The target is a DUF1917 domain-containing protein from the Parcubacteria group, possibly a single domain of the full protein.

Target sequence: MDNDYWTHAQRKKGKYPEHTSHGGKWLVFVGSHNLSRIWNKIKIAVEKGKLGSLAKTSRAEHQSSSNGVICVYTYDWKDRQDVQRIREELRKLGIIRKISYKTDEDTERGIYRANSSEKISKYYE

Starting minibinder sequence: SEARREAIRRMAREVADSSLARGASKNQVARALMQLYDRLARASGGSGEEAEEALEIIFDIIEILLRRQ

Co-folded model of the target and the binder:
Amino acid sequence: MDNDYWTHAQRKKGKYPEHTSHGGKWLVFVGSHNLSRIWNKIKIAVEKGKLGSLAKTSRAEHQSSSNGVICVYTYDWKDRQDVQRIREELRKLGIIRKISYKTDEDTERGIYRANSSEKISKYYE
Amino acid sequence: SEARREAIRRMAREVADSSLARGASKNQVARALMQLYDRLARASGGSGEEAEEALEIIFDIIEILLRRQ
């Protein structure tokens, strides 16, 4: 059991670089009726080494009745090739619509800055 | 819009603060924040850019709140 709120998928095959201070995540928004199915595809892809080392979503008992989000982590946004590779793997899983990529820093800034006009996400692809 | 994002952050802070003041656990605070999201999503029709904007903001707050879990 991952913890009381989150469920995680962890890489089981191959190696992936260690998460740096420049880490980030792709945010996959999914309707509640599709969340379990899409999460399972992402979980399998993480475990098989197709993505990064980690993805997470909220446990079923904490999920919204309308929408959910799955975080698919990347180790360092300066490795743009890896961020893009992971985005393309997500497209192969059927996640075709544009999604946001946020750095760990962008997430922290969003909590502490009010009335900001700066971009909320680093990529939207 | 910026005004909408600020309003959502204000509402989320109020929910979190009042929940913590009543002795709620971090998981209970996160659940209260998701209830706020559900209300906002219903007000905006349940999907679309406005619902996703609200979910993004509220999910970030929950992620930070629970970082040590």

All structures and binding effects described here come from computation, not measurement.

The I62L variant is predicted to bind the target about as well as the starting design. In the binder's third helix, I62 rests against target Y5 and W6, and leucine keeps both partners. The two side chains are equal in size and similarly hydrophobic, so these aromatic rings seem indifferent to where the chain branches. The starting sequence remains the working design.

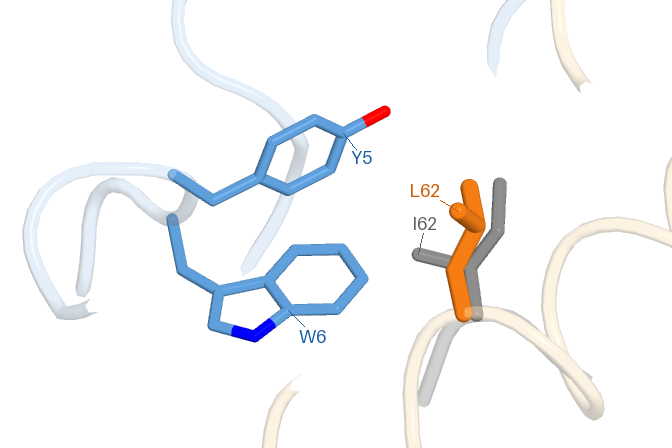
I62L beside target Y5 and W6, with the old side chain in gray, the new one in orange and target residues in blue. Here and below, any dashes link polar atoms that lie close in one sampled model; the text goes by what most predictions agree on, which may be fewer bonds.

With M34G and E56M, the binder is predicted to hold the target more loosely. Binder M34, in the second helix, originally touches target S64, while E56, in the third, lies against target L27 and F29 and forms a salt bridge with K102. The variant cannot be placed on the target with confidence, so its contacts are unknown. Glycine tends to destabilize helices and methionine cannot form a salt bridge, but either mutation could be responsible. Neither is kept.

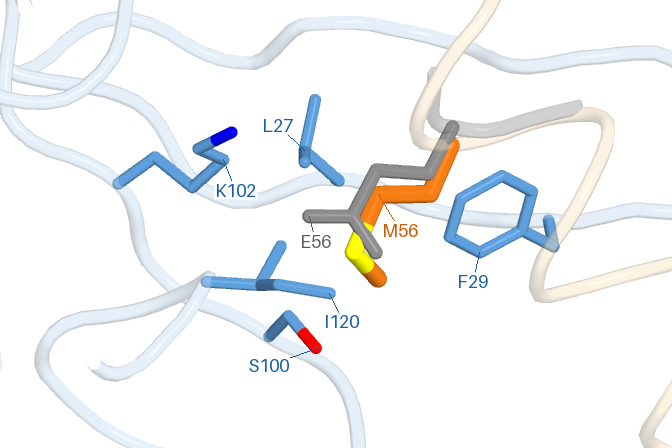
E56M with target L27, F29, S100, K102 and I120.

A binder carrying D38E and E63R is a far weaker predicted hit than the working design. Binder D38, in the second helix, hydrogen-bonds to target S64. E63, in the third, forms salt bridges with target K25 and K56 and a hydrogen bond with Y73. Again there is no reliable model of the complex. Placing arginine beside those lysines would turn attraction into repulsion, a plausible cause, although the longer side chain at binder position 38 may also contribute. Both mutations are dropped.

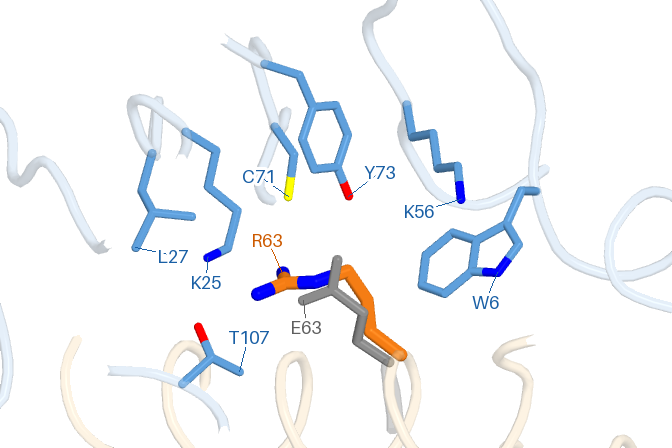
E63R among target residues including K25, K56 and Y73.

The E56I, I61F variant is predicted to bind better. Both positions are in the binder's third helix. Isoleucine at 56 gives up the salt bridge to target K102 and the contact with F29 but stays against L27, while phenylalanine at 61 meets target I111, as isoleucine did. A nonpolar side chain may be easier than a charged one to bury beside target L27, and the ring may cover I111 more fully. The variant gains no new partners, however, and the credit cannot be divided. Both mutations enter the working design.

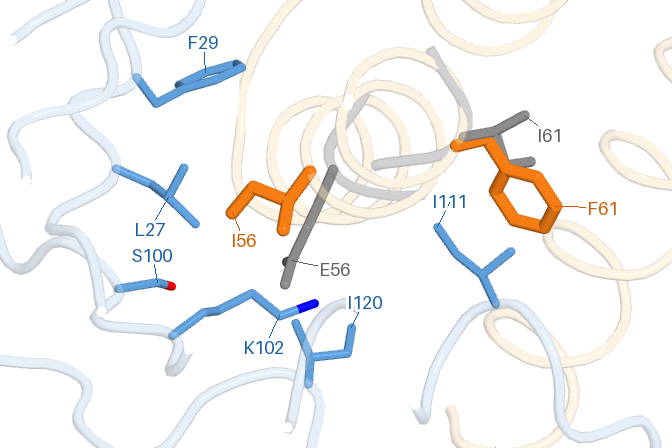
E56I and I61F with target residues including L27, F29, K102 and I111.

Introducing A30V and E63Y is predicted to loosen binding greatly. Binder A30, in the second helix, sits against target Y5, and valine adds bulk there. Tyrosine at binder position 63 removes the charge that pairs with target K25 and K56. No trustworthy arrangement of the complex emerges. Both replacements of E63 so far accompany large losses, which fits a need for an acid, but each comes with a second mutation. The working design is unchanged.

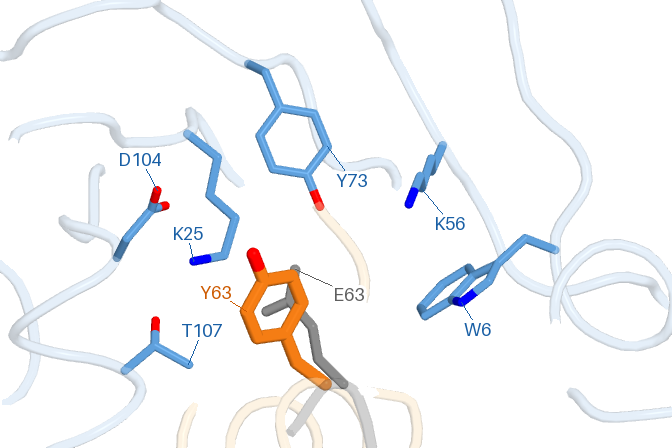
E63Y with target residues including W6, K25, K56 and Y73.

The binder with E52D is a stronger predicted hit. In the third helix, E52 touches target F29 and forms a salt bridge with R97. Aspartate preserves both interactions and adds a hydrogen bond to target Y124, suggesting that the shorter side chain places the same charge more favorably. The second helix also settles differently: binder N27 gains contact with target Y5 and H62, and binder R31 hydrogen-bonds to H62, while binder M34 and Y37 leave target S64. The benefit may therefore be partly indirect. E52D is carried forward.

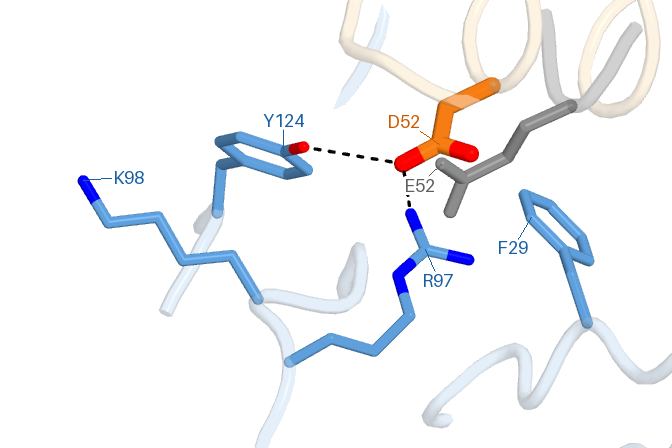
E52D with target F29, R97, K98 and Y124.

The E2L, L55W variant is predicted to bind worse. Binder E2, in the first helix, only grazes target S116 and S117, and leucine makes closer contact with S116. In the third helix, L55 lies against target F29 and V69, and tryptophan reaches G68 as well. Meanwhile, binder D52 loses its hydrogen bond to target Y124, and binder I56 loses target L27. The large indole may gain its contact at the expense of its neighbors, though its effect is not separated from that of E2L. The pair is discarded.

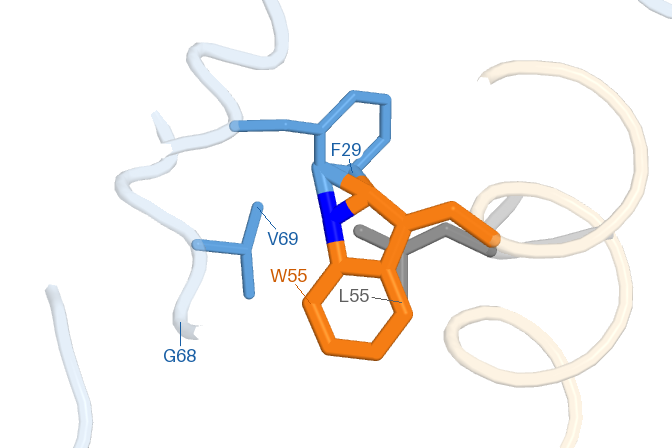
L55W against target F29, G68 and V69.

With N27F and D38Q, both in the second helix, predicted binding is far looser. Phenylalanine stays near target Y5 and H62 but cannot reproduce the hydrogen bond from binder N27 to target D4. Binder D38 by now hydrogen-bonds to target S66 and N67, whereas glutamine merely touches S66. Binder R31 also loses its hold on target H62. Each mutation removes polar interactions with a target loop, so either could account for the decline, and neither is retained.

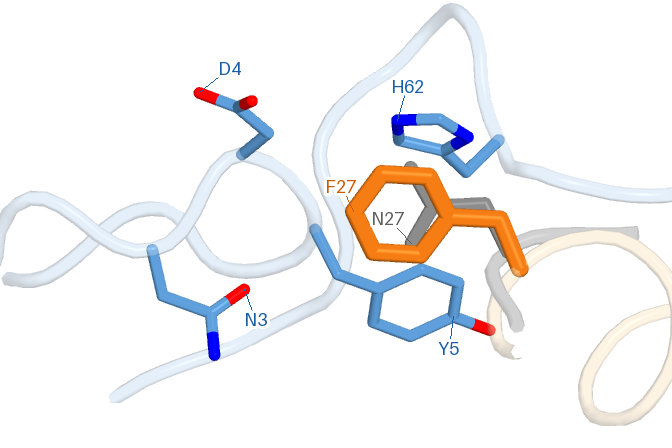
N27F with target N3, D4, Y5 and H62.

A binder with R31E and F59L is predicted to be a stronger hit than the working design. In the second helix, glutamate at 31 touches and hydrogen-bonds to target H62, as arginine did, despite the opposite charge. In the third, leucine at 59 retains the phenylalanine's contacts with target W6, L27 and V69 but no longer reaches C71. Binder Q35 gains a hydrogen bond to target S64. An acid may suit the histidine better, or leucine may fit the hydrophobic patch more easily, but the contacts do not decide the matter. Both mutations join the working design.

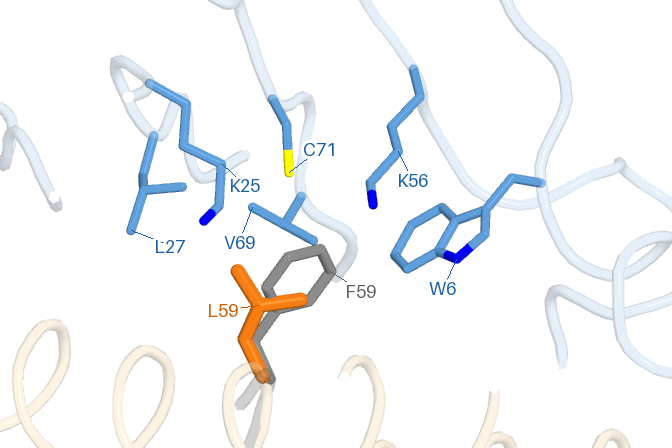
F59L with target residues including W6, L27, V69 and C71.

The A43E variant brings no predicted gain or loss. Neither alanine nor glutamate at this position in the binder's second helix makes a lasting contact with the target, which probably explains why the added charge matters so little. The working design keeps alanine.

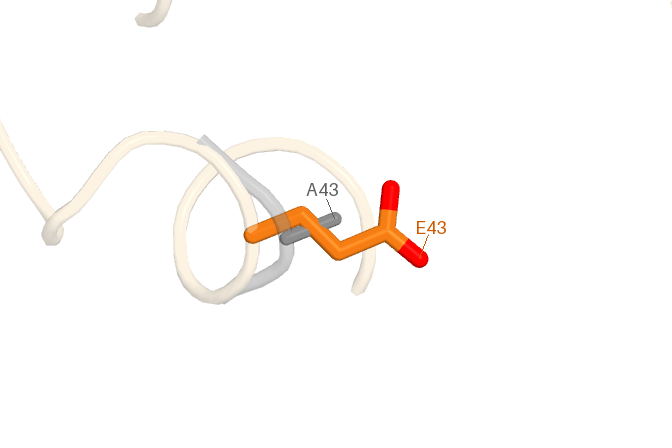
A43E, with no target residue close enough to be drawn.

On its own, A30V is predicted to make binding much looser. Valine still touches target Y5, but binder N27 loses its contacts with target Y5 and H62, and binder E31 loses its hydrogen bond to H62. The likely explanation is that alanine lets the second helix approach closely, while the branched valine holds it away. This mutation could by itself account for the earlier large loss with A30V and E63Y, which weakens that variant as evidence about binder E63. Alanine stays.

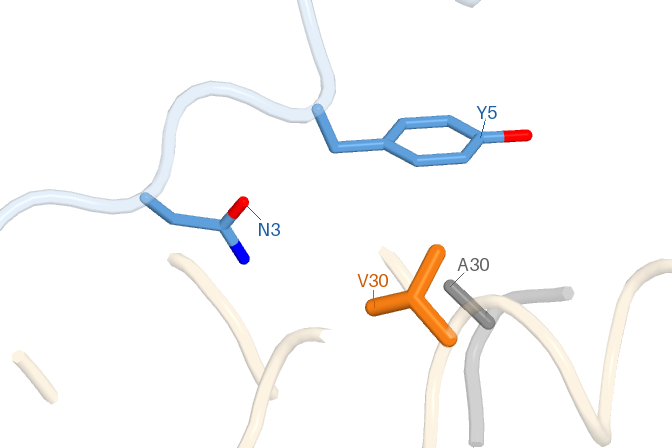
A30V beside target N3 and Y5.

The binder with D60E and L66F, both in the third helix, is a much weaker predicted hit. Binder D60 forms a salt bridge with target K102 and a hydrogen bond with T107. The longer glutamate keeps the bridge but loses T107. Binder L66 lies against target Y5 and W6, whereas phenylalanine meets N3 and Y5 and leaves W6. Both mutations preserve chemical character while increasing size, so a poorer fit at either site is a reasonable inference. Neither is adopted.

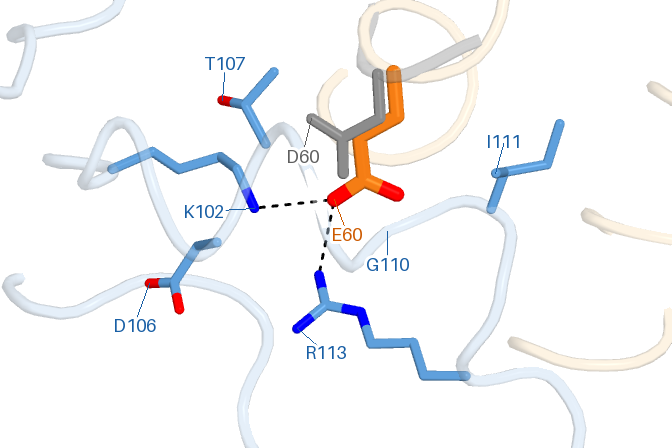
D60E with target residues including K102, T107 and I111.

The E2A, I64V variant is predicted to bind about as well as the working design. Alanine gives up the hydrogen bond that binder E2 now makes to the backbone of target S116. In the third helix, valine at 64 maintains the isoleucine's contact with target I111. Unless the two effects cancel, both that hydrogen bond and the extra carbon of isoleucine appear dispensable. The working design stays as it is.

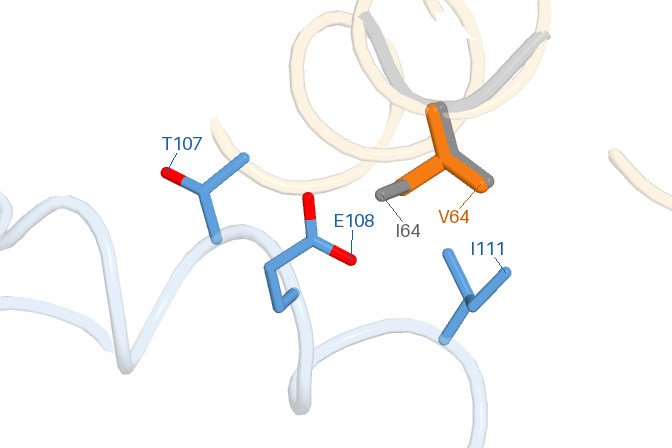
I64V with target T107, E108 and I111.

With M34S and E49R, the binder is predicted to hold the target more loosely. Binder M34 only brushes target Y5, S65, N67 and G68, and serine makes a hydrogen bond to Y5. At position 49, in the third helix, arginine keeps the contact with target Y124 and adds a hydrogen bond to it through the binder's backbone. These gains do not explain the decline. Serine, like the glycine tried earlier, favors a helix less than methionine does, but neither replacement is tested alone. Both mutations are dropped.

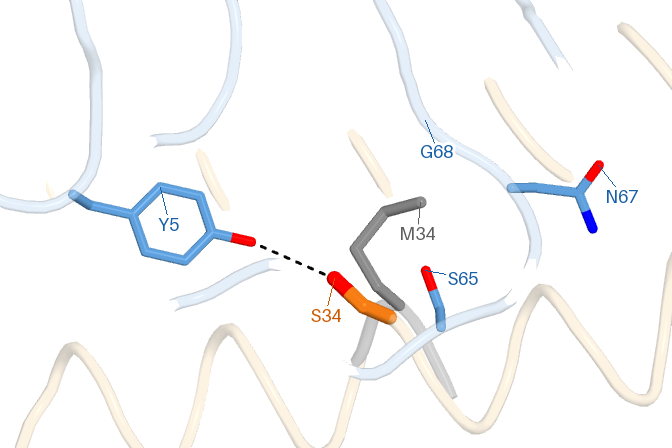
M34S with target Y5, S65, N67 and G68.

The binder with D38T is a comparable predicted hit to the working design. Aspartate hydrogen-bonds to the backbone of target S66 and N67 and to the N67 side chain. Threonine lies against both residues and keeps the bond to the N67 backbone. A short polar side chain thus seems sufficient for this loop, even without a negative charge. With no advantage from the exchange, D38 is retained.

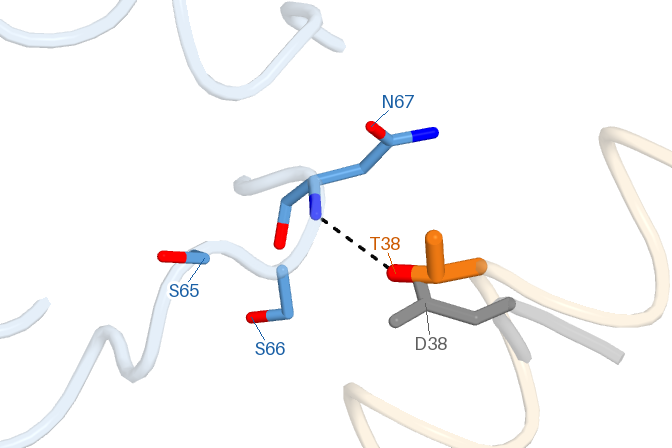
D38T beside target S65, S66 and N67.

The E2Q, A30L variant is predicted to bind far worse. Glutamine trades the hydrogen bond to the backbone of target S116 for contact with S117. Leucine, although larger than alanine, makes only glancing contact with target Y5, and binder E31 loses target H62 altogether. Since the earlier E2A variant loses the same S116 bond without apparent cost, and A30V alone is very damaging, crowding at binder position 30 is the likelier cause. Neither mutation is kept.

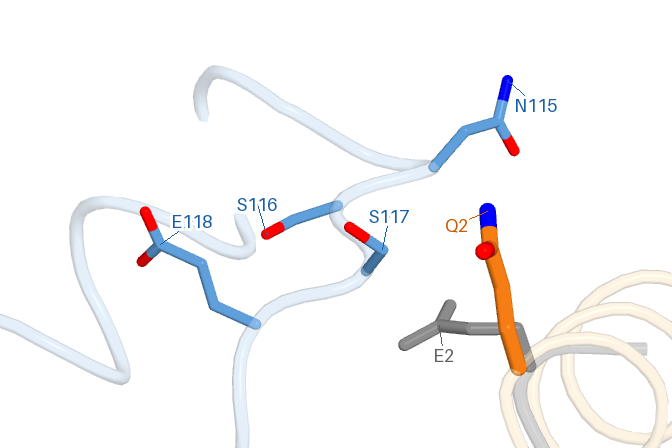
E2Q with target N115, S116, S117 and E118.

Introducing D38Y is predicted to weaken binding greatly. Tyrosine scarcely reaches target S66 and makes none of the aspartate's hydrogen bonds. Nearby, binder N27 loses target H62, binder Q35 loses its bond to target S64, and binder Y37 loses target N67. The ring seems too large for this site and probably displaces the second helix from the loop. That reading fits the tolerance of threonine and the losses in the paired variants containing the longer glutamate or glutamine. Aspartate remains.

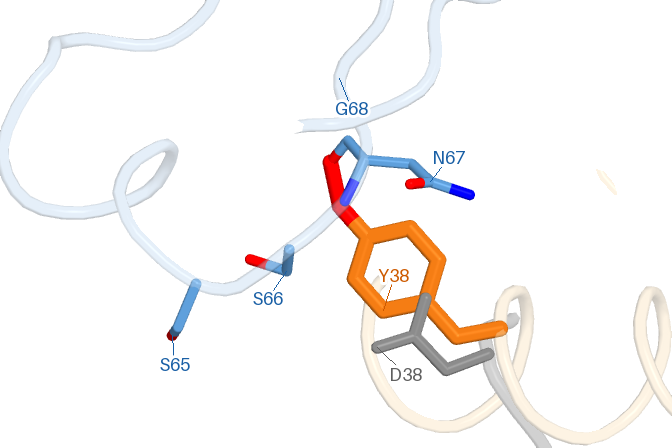
D38Y beside target S65, S66, N67 and G68.

The best design overall carries R31E, E52D, E56I, F59L and I61F. It is predicted to bind far better than the starting design, and its interface is modelled with confidence.

Final sequence: SEARREAIRRMAREVADSSLARGASKNQVAEALMQLYDRLARASGGSGEEADEALIIILDFIEILLRRQ

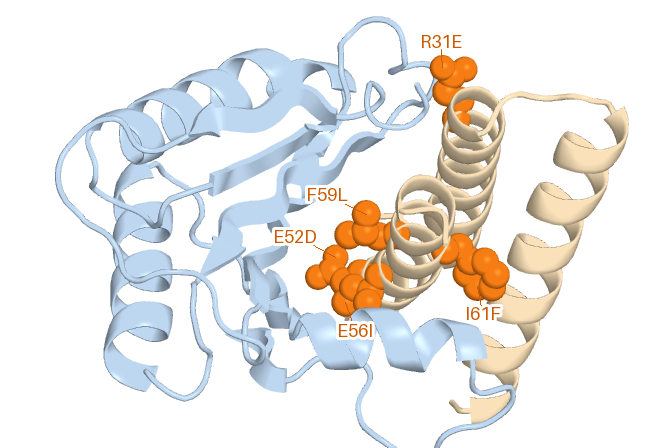
The final complex, with the target in pale blue, the binder in pale orange and the side chains that differ from the start as orange spheres.

For this target, the predictions favor a binder whose third helix presents a hydrophobic face. Binder L55, I56 and L59 cover the strand residues W6, L27, F29 and V69 of the target, binder F61 and I64 meet target I111, and binder L66 meets target Y5 and W6. Medium-sized aliphatic side chains serve at most of these positions, while variants with aromatic rings at binder 55 or 66 fare worse, in each case alongside another mutation.

Charged residues border this face. Binder D60 pairs with target K102, binder E63 with target K25 and K56, and binder R67 with target E108, although none is tested in isolation. Aspartate is favored over glutamate at binder 52, even though the final model shows only its contact with target F29.

Along the second helix, the predictions favor a close, polar fit to the target's loops: binder N27 at target D4, binder E31 at target H62, binder Q35 at target S64, and a short hydrogen-bonding residue, aspartate or threonine, at binder 38 beside target S66 and N67. Binder 30 should stay as small as alanine against target Y5, whereas binder 43, 62 and probably 2 and 64 allow some variation. The clearest thing to avoid is added bulk at binder 30 or 38, and it is prudent to keep the negative charge facing target K25 and K56.